The target is a PadR N-terminal domain-containing transcription regulator from Actinomycetota.

Target sequence: MADERLRGNLEMLVLATLARGSAHGYALAEALRTASGGEFDVPEGSLYPALHRLERSGAITSEWVHDGRRRRVYAITAAGAAQLTRETGAWQRFADGVASTLAAPSIRPAVQGV

Starting minibinder sequence: PDLDEVERELGEQFGAPENEVIGRHLENALDLVRKTGDAEEAAQWLKDEAEDIRKHSKTAQAEHRAKSVDRIADEIIARLA

Folding the sequences together gives this model.
């Protein structure tokens, strides 16, 4: 994994991508790369296990479709959408905390508000 | 033939427990056989998947996975077609 944050958040990013439309595995990997401006280059060795875990937990489903050839297409479920909302909220809180810490003034400035 | 037994045997032969990409492709191919009864269609799906692996990754690990997926397609034909 090229990014420690990608490794810990891959399932959330897969759910976010599938919330925008169902996809087979290669389309999903390409969509992640494109949406991140190339920052997320997901190896197949990480993607397929993430898809398997999400399907086993009921966060996504899959079906066989014909689209010029046989494809296994994944789609987010209502449970997956709820999971995505929770995890996005947690990530946003983390990101806000980091930003606030980076922008924080001195811990002990001169006397304040007196 | 017993598709659960074929899946187990091919999983051992191709190292599916240690390679989740290979294991997932094997599982999906046999799921396609179970749903359609068509081993040739499942083998073709695997061949198409191996080509996708090669198109999108040029590492030695990706080539090993693609070769394994191709060989599983051949085994499905040999055992089930």
């Amino acid at each position: 994994m090229a990014d420690e944050r990608l490794r810990g958040n891959l399932e959330m990013l897969v759910l976010a991508t599938l919330a925008r439309g169902s996809a087979h595995g290669y389309a999903l990997a390409e969509a992640l790369r494109t949406a991140s401006g190339g920052e997320f280059d997901v190896p197949e060795g990480s993607l397929y296990p993430a898809l398997h875990r999400l399907e086993r937990s009921g966060a996504i489903t899959s079906e066989w479709v014909h689209d010029g050839r046989r494809r296994r297409v994944y789609a987010i479920t209502a449970a997956g959408a709820a999971q995505l909302t929770r995890e996005t909220g947690a990530w946003q809180r983390f990101a806000d905390g980091v930003a606030s810490t980076l922008a924080a003034p001195s811990i002990r400035p001169a006397v304040q508000g007196v | 033939p017993d598709l659960d037994e074929v899946e187990r045997e091919l999983g051992e032969q191709f190292g599916a427990p240690e390679n989740e990409v290979i294991g997932r492709h094997l599982e999906n191919a046999l799921d396609l056989v179970r749903k359609t009864g068509d081993a040739e269609e499942a083998a073709q799906w695997l061949k198409d998947e191996a080509e996708d692996i090669r198109k999108h990754s040029k590492t030695a690990q990706a080539e090993h996975r693609a070769k394994s997926v191709d060989r599983i397609a051949d085994e499905i034909i040999a055992r089930l077609a």

All structures and outcomes described here are computed predictions that have not been verified by measurement.

## Mutant 1: Glu41 to Asp

With binder Glu41 changed to Asp, the interface is plausibly about as stable as before. Both acids reach from helix 3 to form a salt bridge with target Arg70, so their difference in length seems unimportant. The starting design remains the current lead.

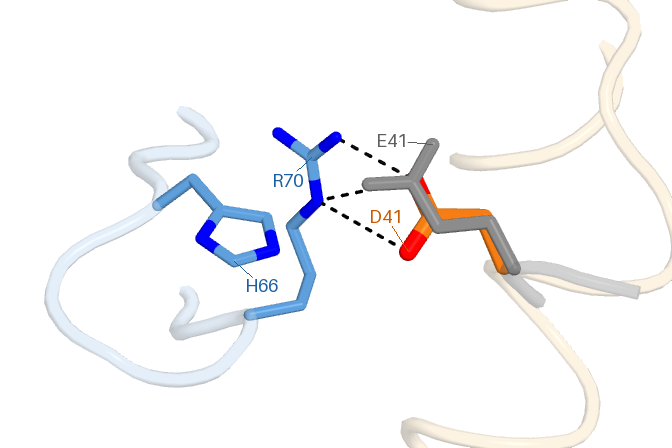
Glu41 to Asp, with the old side chain in gray, the new one in orange, and target His66 and Arg70 in blue. Each close-up shows one of several predicted models, with close polar atoms joined by dashes; the discussion ignores those that don't recur across predictions.

## Mutant 2: Arg65 to Asn

The Arg65 to Asn mutant's predicted interaction gains strength over the current lead. This helix 4 position trades a salt bridge with target Glu44 for a hydrogen bond, suggesting that a compact polar group fits better than a long charged one. Asn65 is carried forward.

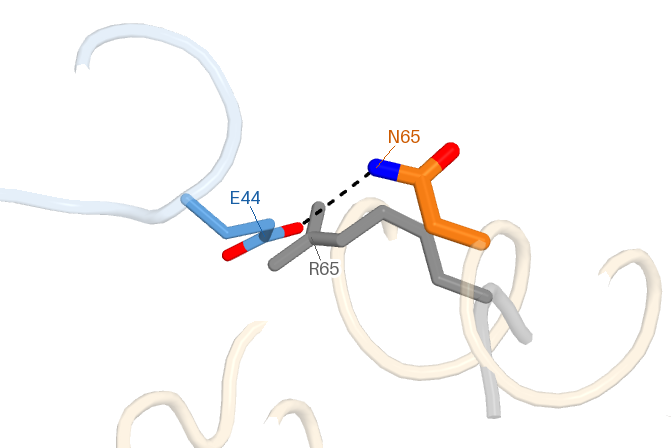
Arg65 to Asn beside target Glu44.

## Mutant 3: Asp70 to Glu

Predicted binding after Asp70 to Glu is about the same. Neither acid makes lasting contact with the target from this helix 4 position, and the mutation is not kept.

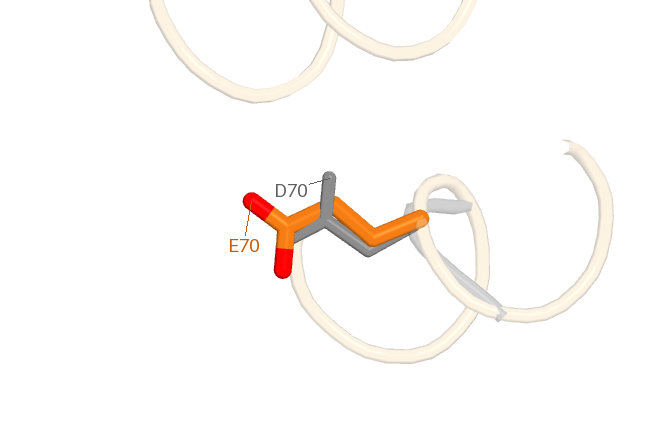
Asp70 to Glu, with no target residue near enough to draw.

## Mutant 4: His25 to Phe

The interface after His25 to Phe is plausibly more stable. Both rings rest against target Tyr48 from helix 2, but the less polar Phe probably suits that aromatic surface better. Binder Val21 and Lys55 also gain contacts with target Gly45 and Tyr26, respectively. Phe25 joins Asn65 in the current lead.

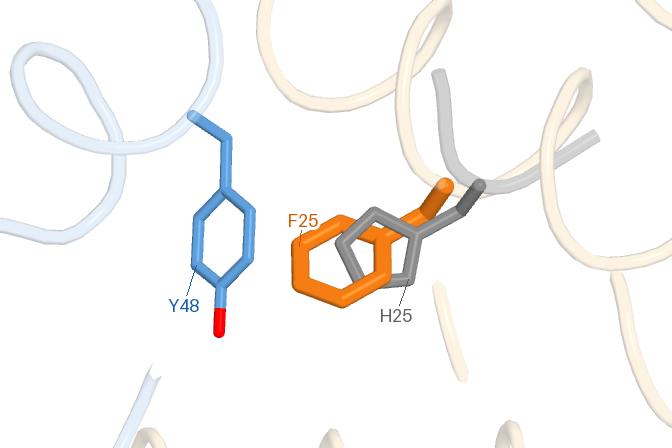
His25 to Phe beside target Tyr48.

## Mutant 5: Glu20 to Asp and Asp52 to Phe

With Glu20 to Asp and Asp52 to Phe, the modelled interaction loses much of its strength. Position 20, in helix 2, still touches target Pro49. In helix 3, Phe52 keeps contact with target Tyr26 but gives up salt bridges to target Arg69 and Arg71. That loss is a likely contributor, although the two mutations' effects cannot be separated. Neither is kept.

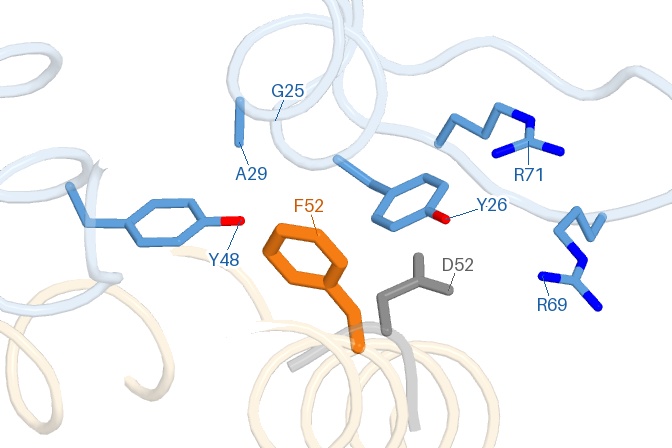
Asp52 to Phe among target Gly25, Tyr26, Ala29, Tyr48, Arg69 and Arg71.

## Mutant 6: Asp52 to Gly

Binding after Asp52 to Gly is predicted to be weaker. Gly loses the same salt bridges and only grazes target Tyr26, and its flexibility may also loosen the helix. Asp52 stays.

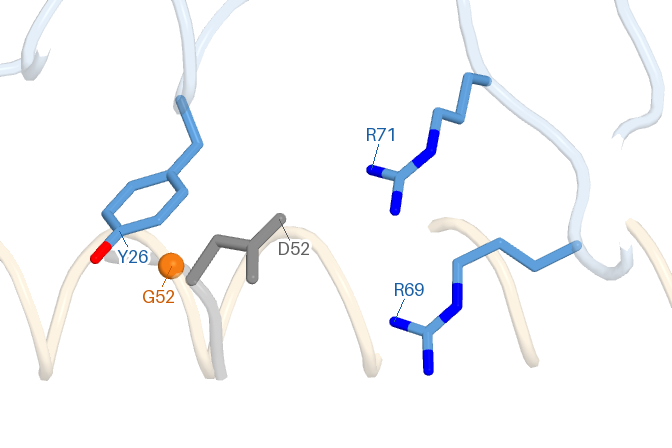
Asp52 to Gly near target Tyr26, Arg69 and Arg71.

## Mutant 7: Phe25 to Arg

Phe25 to Arg plausibly leaves the interface far less stable. Arg gains a hydrogen bond to target Tyr26 and a salt bridge to target Glu44, but no longer lies against target Tyr48. Binder Val21 and Glu49 lose that tyrosine too. The new polar contacts apparently cannot compensate, and Phe25 stays.

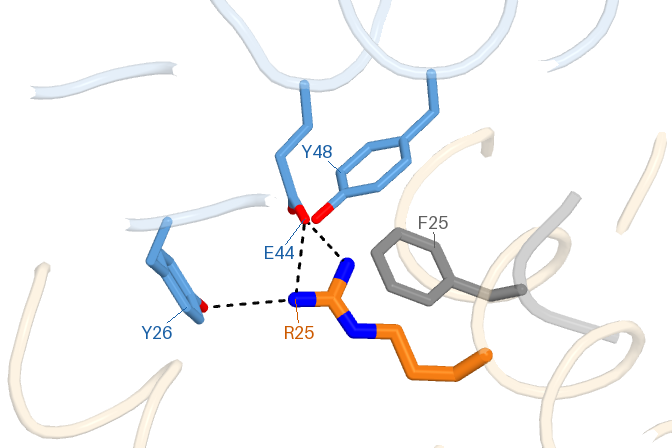
Phe25 to Arg with target Tyr26, Glu44 and Tyr48.

## Mutant 8: Glu27 to Pro

The Glu27 to Pro mutant's computed interaction is far weaker than the current lead's. A hydrogen bond to target His52 disappears, and the binder shifts on the target. Proline lacks the backbone NH that a helix relies on, so it probably distorts helix 2. The mutation is dropped.

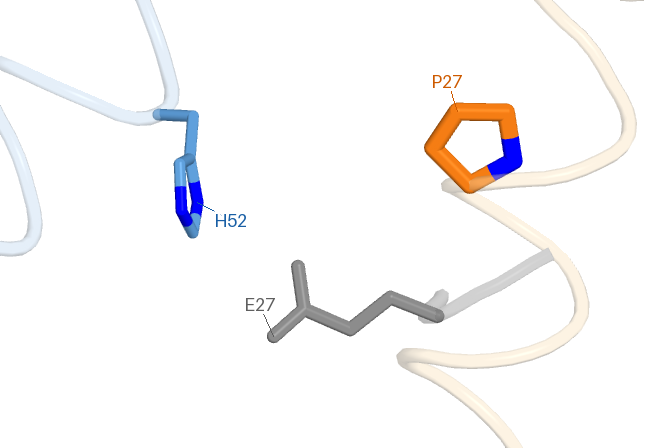
Glu27 to Pro beside target His52.

## Mutant 9: Leu32 to Thr

Expected binding after Leu32 to Thr is much weaker. Leu32, in helix 2, nestles against target Trp64 and Arg70, whereas the mutant cannot be placed reliably on the target. The smaller, more polar Thr may cover this patch poorly, and it is also less suited to a helix. Leu32 stays.

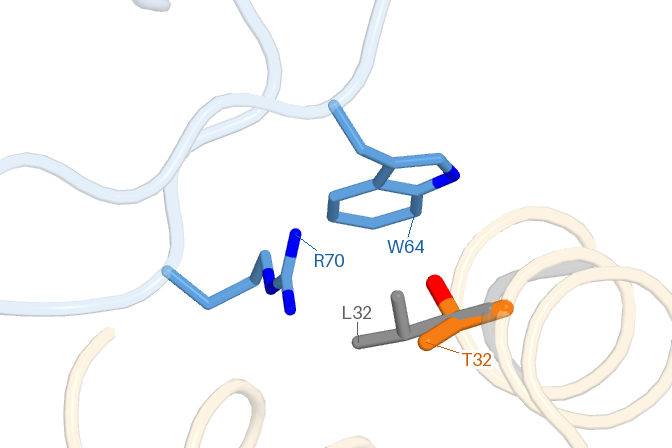
Leu32 to Thr, overlaid on the current lead's pose, with target Trp64 and Arg70.

## Mutant 10: Glu41 to Trp and His56 to Arg

After Glu41 to Trp and His56 to Arg, the interface is plausibly far less stable. Trp cannot form the salt bridge to target Arg70. Binder His56, in helix 3, touches target Tyr26 and Ala29 and has hydrogen bonds to partners including target Glu30 and Asp41, which Arg might disrupt. The mutant's placement is uncertain, and neither mutation can be singled out. Both are dropped.

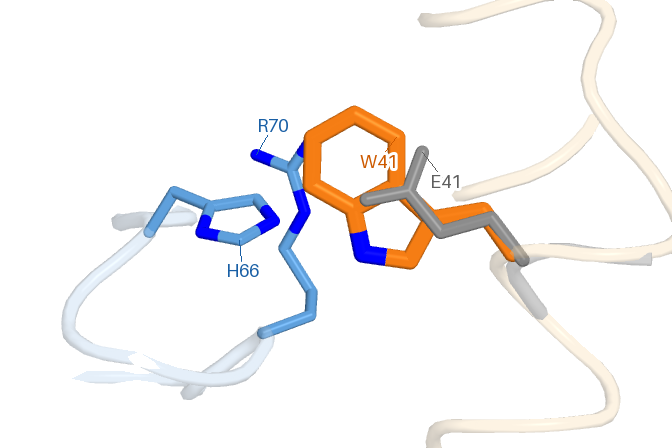
Glu41 to Trp, overlaid on the current lead's pose, with target His66 and Arg70.

## Mutant 11: Glu27 to Asn and Leu32 to Tyr

Pairing Glu27 to Asn with Leu32 to Tyr costs the predicted interaction much of its strength. No dependable bound arrangement emerges, so explanations are tentative: Asn may fall short of target His52, or Tyr may crowd target Trp64 and Arg70. The current lead stands.

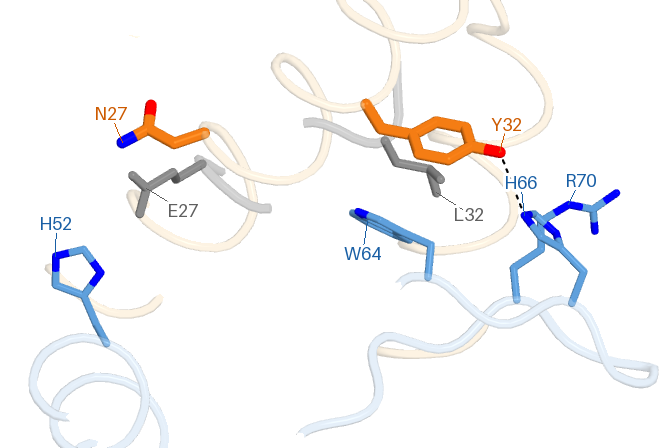
Glu27 to Asn and Leu32 to Tyr with target His52, Trp64, His66 and Arg70.

## Mutant 12: Glu41 to Arg

Modelled binding after Glu41 to Arg is far weaker. A positive charge now sits beside target Arg70 in place of the salt bridge. Since Asp is tolerated here, charge appears to matter more than exact shape. Glu41 stays.

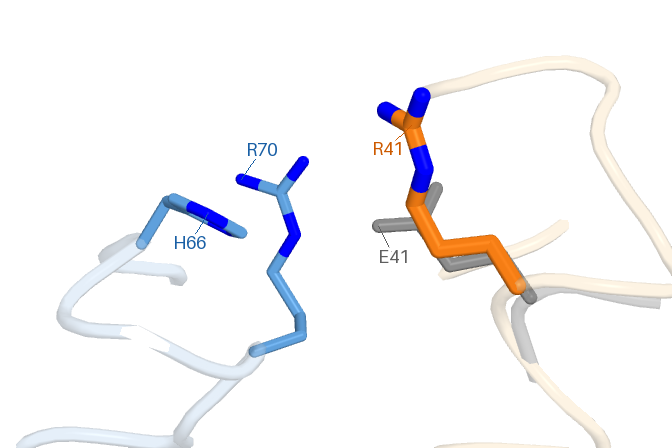
Glu41 to Arg near target His66 and Arg70.

## Mutant 13: Glu41 to Met and Ile53 to Leu

The interface with Glu41 to Met and Ile53 to Leu is plausibly much less stable. Met lies against target Arg70 without pairing with its charge, while Leu53, in helix 3, touches target Glu44 as Ile does. The missing acid fits the earlier results at position 41, though Leu53 may contribute. Neither is kept.

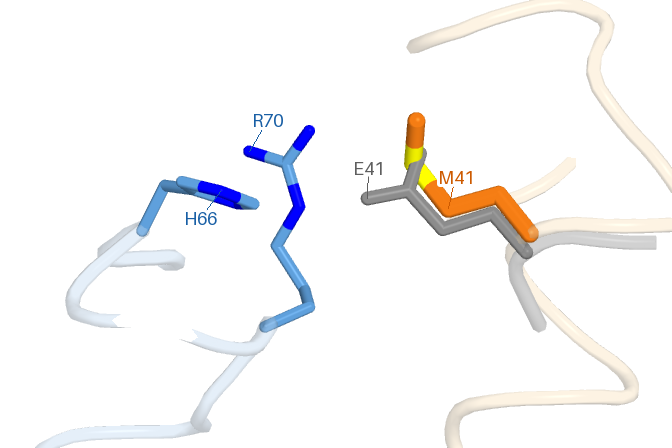
Glu41 to Met near target His66 and Arg70.

## Mutant 14: Asp48 to Trp

The Asp48 to Trp mutant's predicted interaction falls far below the current lead's. Asp48, in helix 3, leans on target Arg69 and forms a salt bridge with it. Lost charge and added bulk could both matter, but the mutant's placement is too uncertain to tell. Asp48 stays.

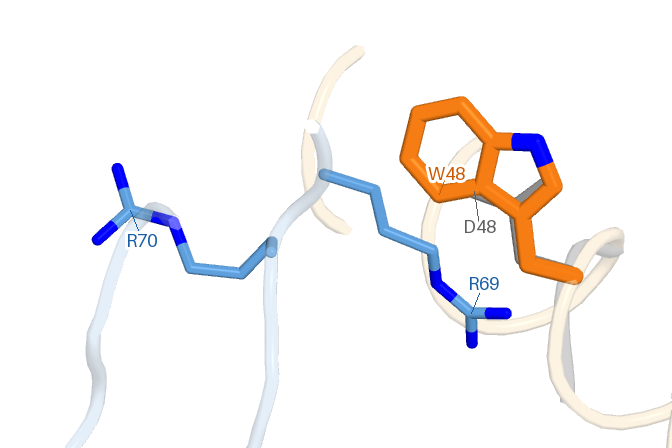
Asp48 to Trp, overlaid on the current lead's pose, with target Arg69 and Arg70.

## Mutant 15: Asn65 to Arg

Computed binding after Asn65 to Arg is much weaker. The salt bridge to target Glu44 returns, replacing Asn's hydrogen bond and close packing, while binder Val21, Glu49 and Lys55 lose contacts. This agrees with mutant 2 and suggests that the long Arg unsettles the surrounding fit. Asn65 stays.

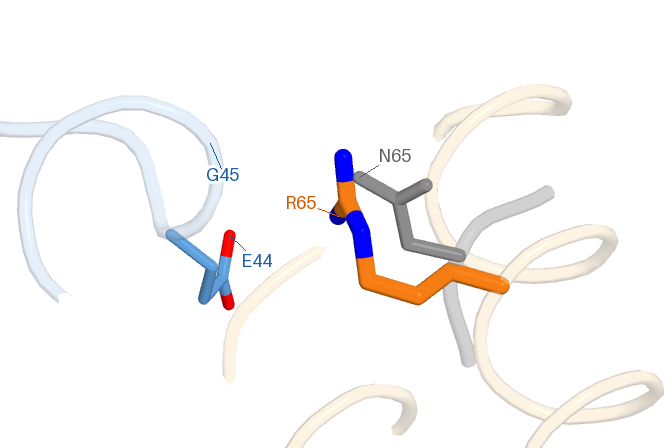
Asn65 to Arg beside target Glu44 and Gly45.

## Mutant 16: Ile53 to Phe

The interface after Ile53 to Phe is plausibly less stable. Ile touches target Glu44, and Phe additionally reaches target Gly25, Tyr26, Ala29 and Tyr48. However, binder Lys55 and Asn65 lose packing, so the ring may win its contacts by crowding the site. Ile53 stays.

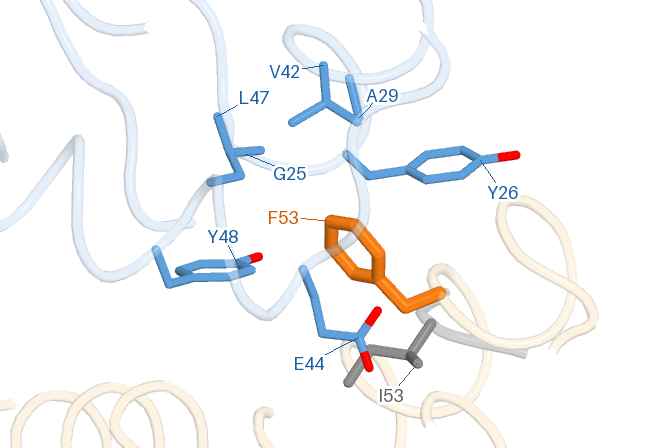
Ile53 to Phe among target Gly25, Tyr26, Ala29, Val42, Glu44, Leu47 and Tyr48.

## Mutant 17: Arg24 to Ile and His56 to Met

With Arg24 to Ile and His56 to Met, the predicted interaction gains strength over the current lead. Ile24, in helix 2, keeps contact with target Tyr48 and His52 and adds target Pro49. Met56 gives up the histidine's hydrogen bonds, stays against target Tyr26 and Ala29, and extends to target Pro43, Glu44, Leu47 and Tyr48. Broader nonpolar packing probably helps, though neither mutation can be credited alone. Both are kept.

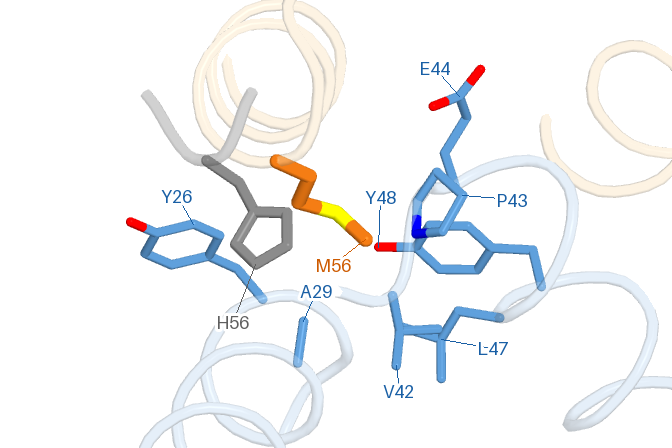
His56 to Met among target Tyr26, Ala29, Val42, Pro43, Glu44, Leu47 and Tyr48.

## What the predictions favor

The best design combines Arg24 to Ile, His25 to Phe, His56 to Met and Arg65 to Asn, and is predicted to bind far better than the starting design.

Final sequence: PDLDEVERELGEQFGAPENEVIGIFLENALDLVRKTGDAEEAAQWLKDEAEDIRKMSKTAQAEHNAKSVDRIADEIIARLA

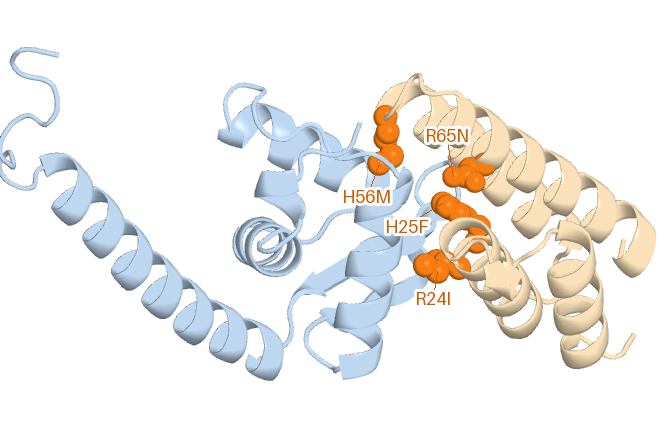
The final complex, with the target in pale blue, the binder in pale orange, and side chains that differ from the start as orange spheres.

The predictions favor nonpolar side chains around target Tyr26, Tyr48 and Pro49: a Phe ring at binder position 25, and Ile24 together with Met56. Near target Glu44, they prefer moderate size, with binder Ile53 over Phe and Asn65 over Arg. Binder Leu32 and Trp45 cover target Trp64 and Arg70, although Trp45 is never varied.

They also favor acids at binder positions 41, 48 and 52, facing target Arg69, Arg70 and Arg71. The case for charge is clearest at position 41 and less certain for Asp52, whose remaining contact in the final design is with target Tyr26.

The changes they disfavor are removing or reversing those charges, proline within helix 2, Thr at binder position 32, and Arg at positions 25 or 65, where even a new salt bridge accompanies weaker predicted binding.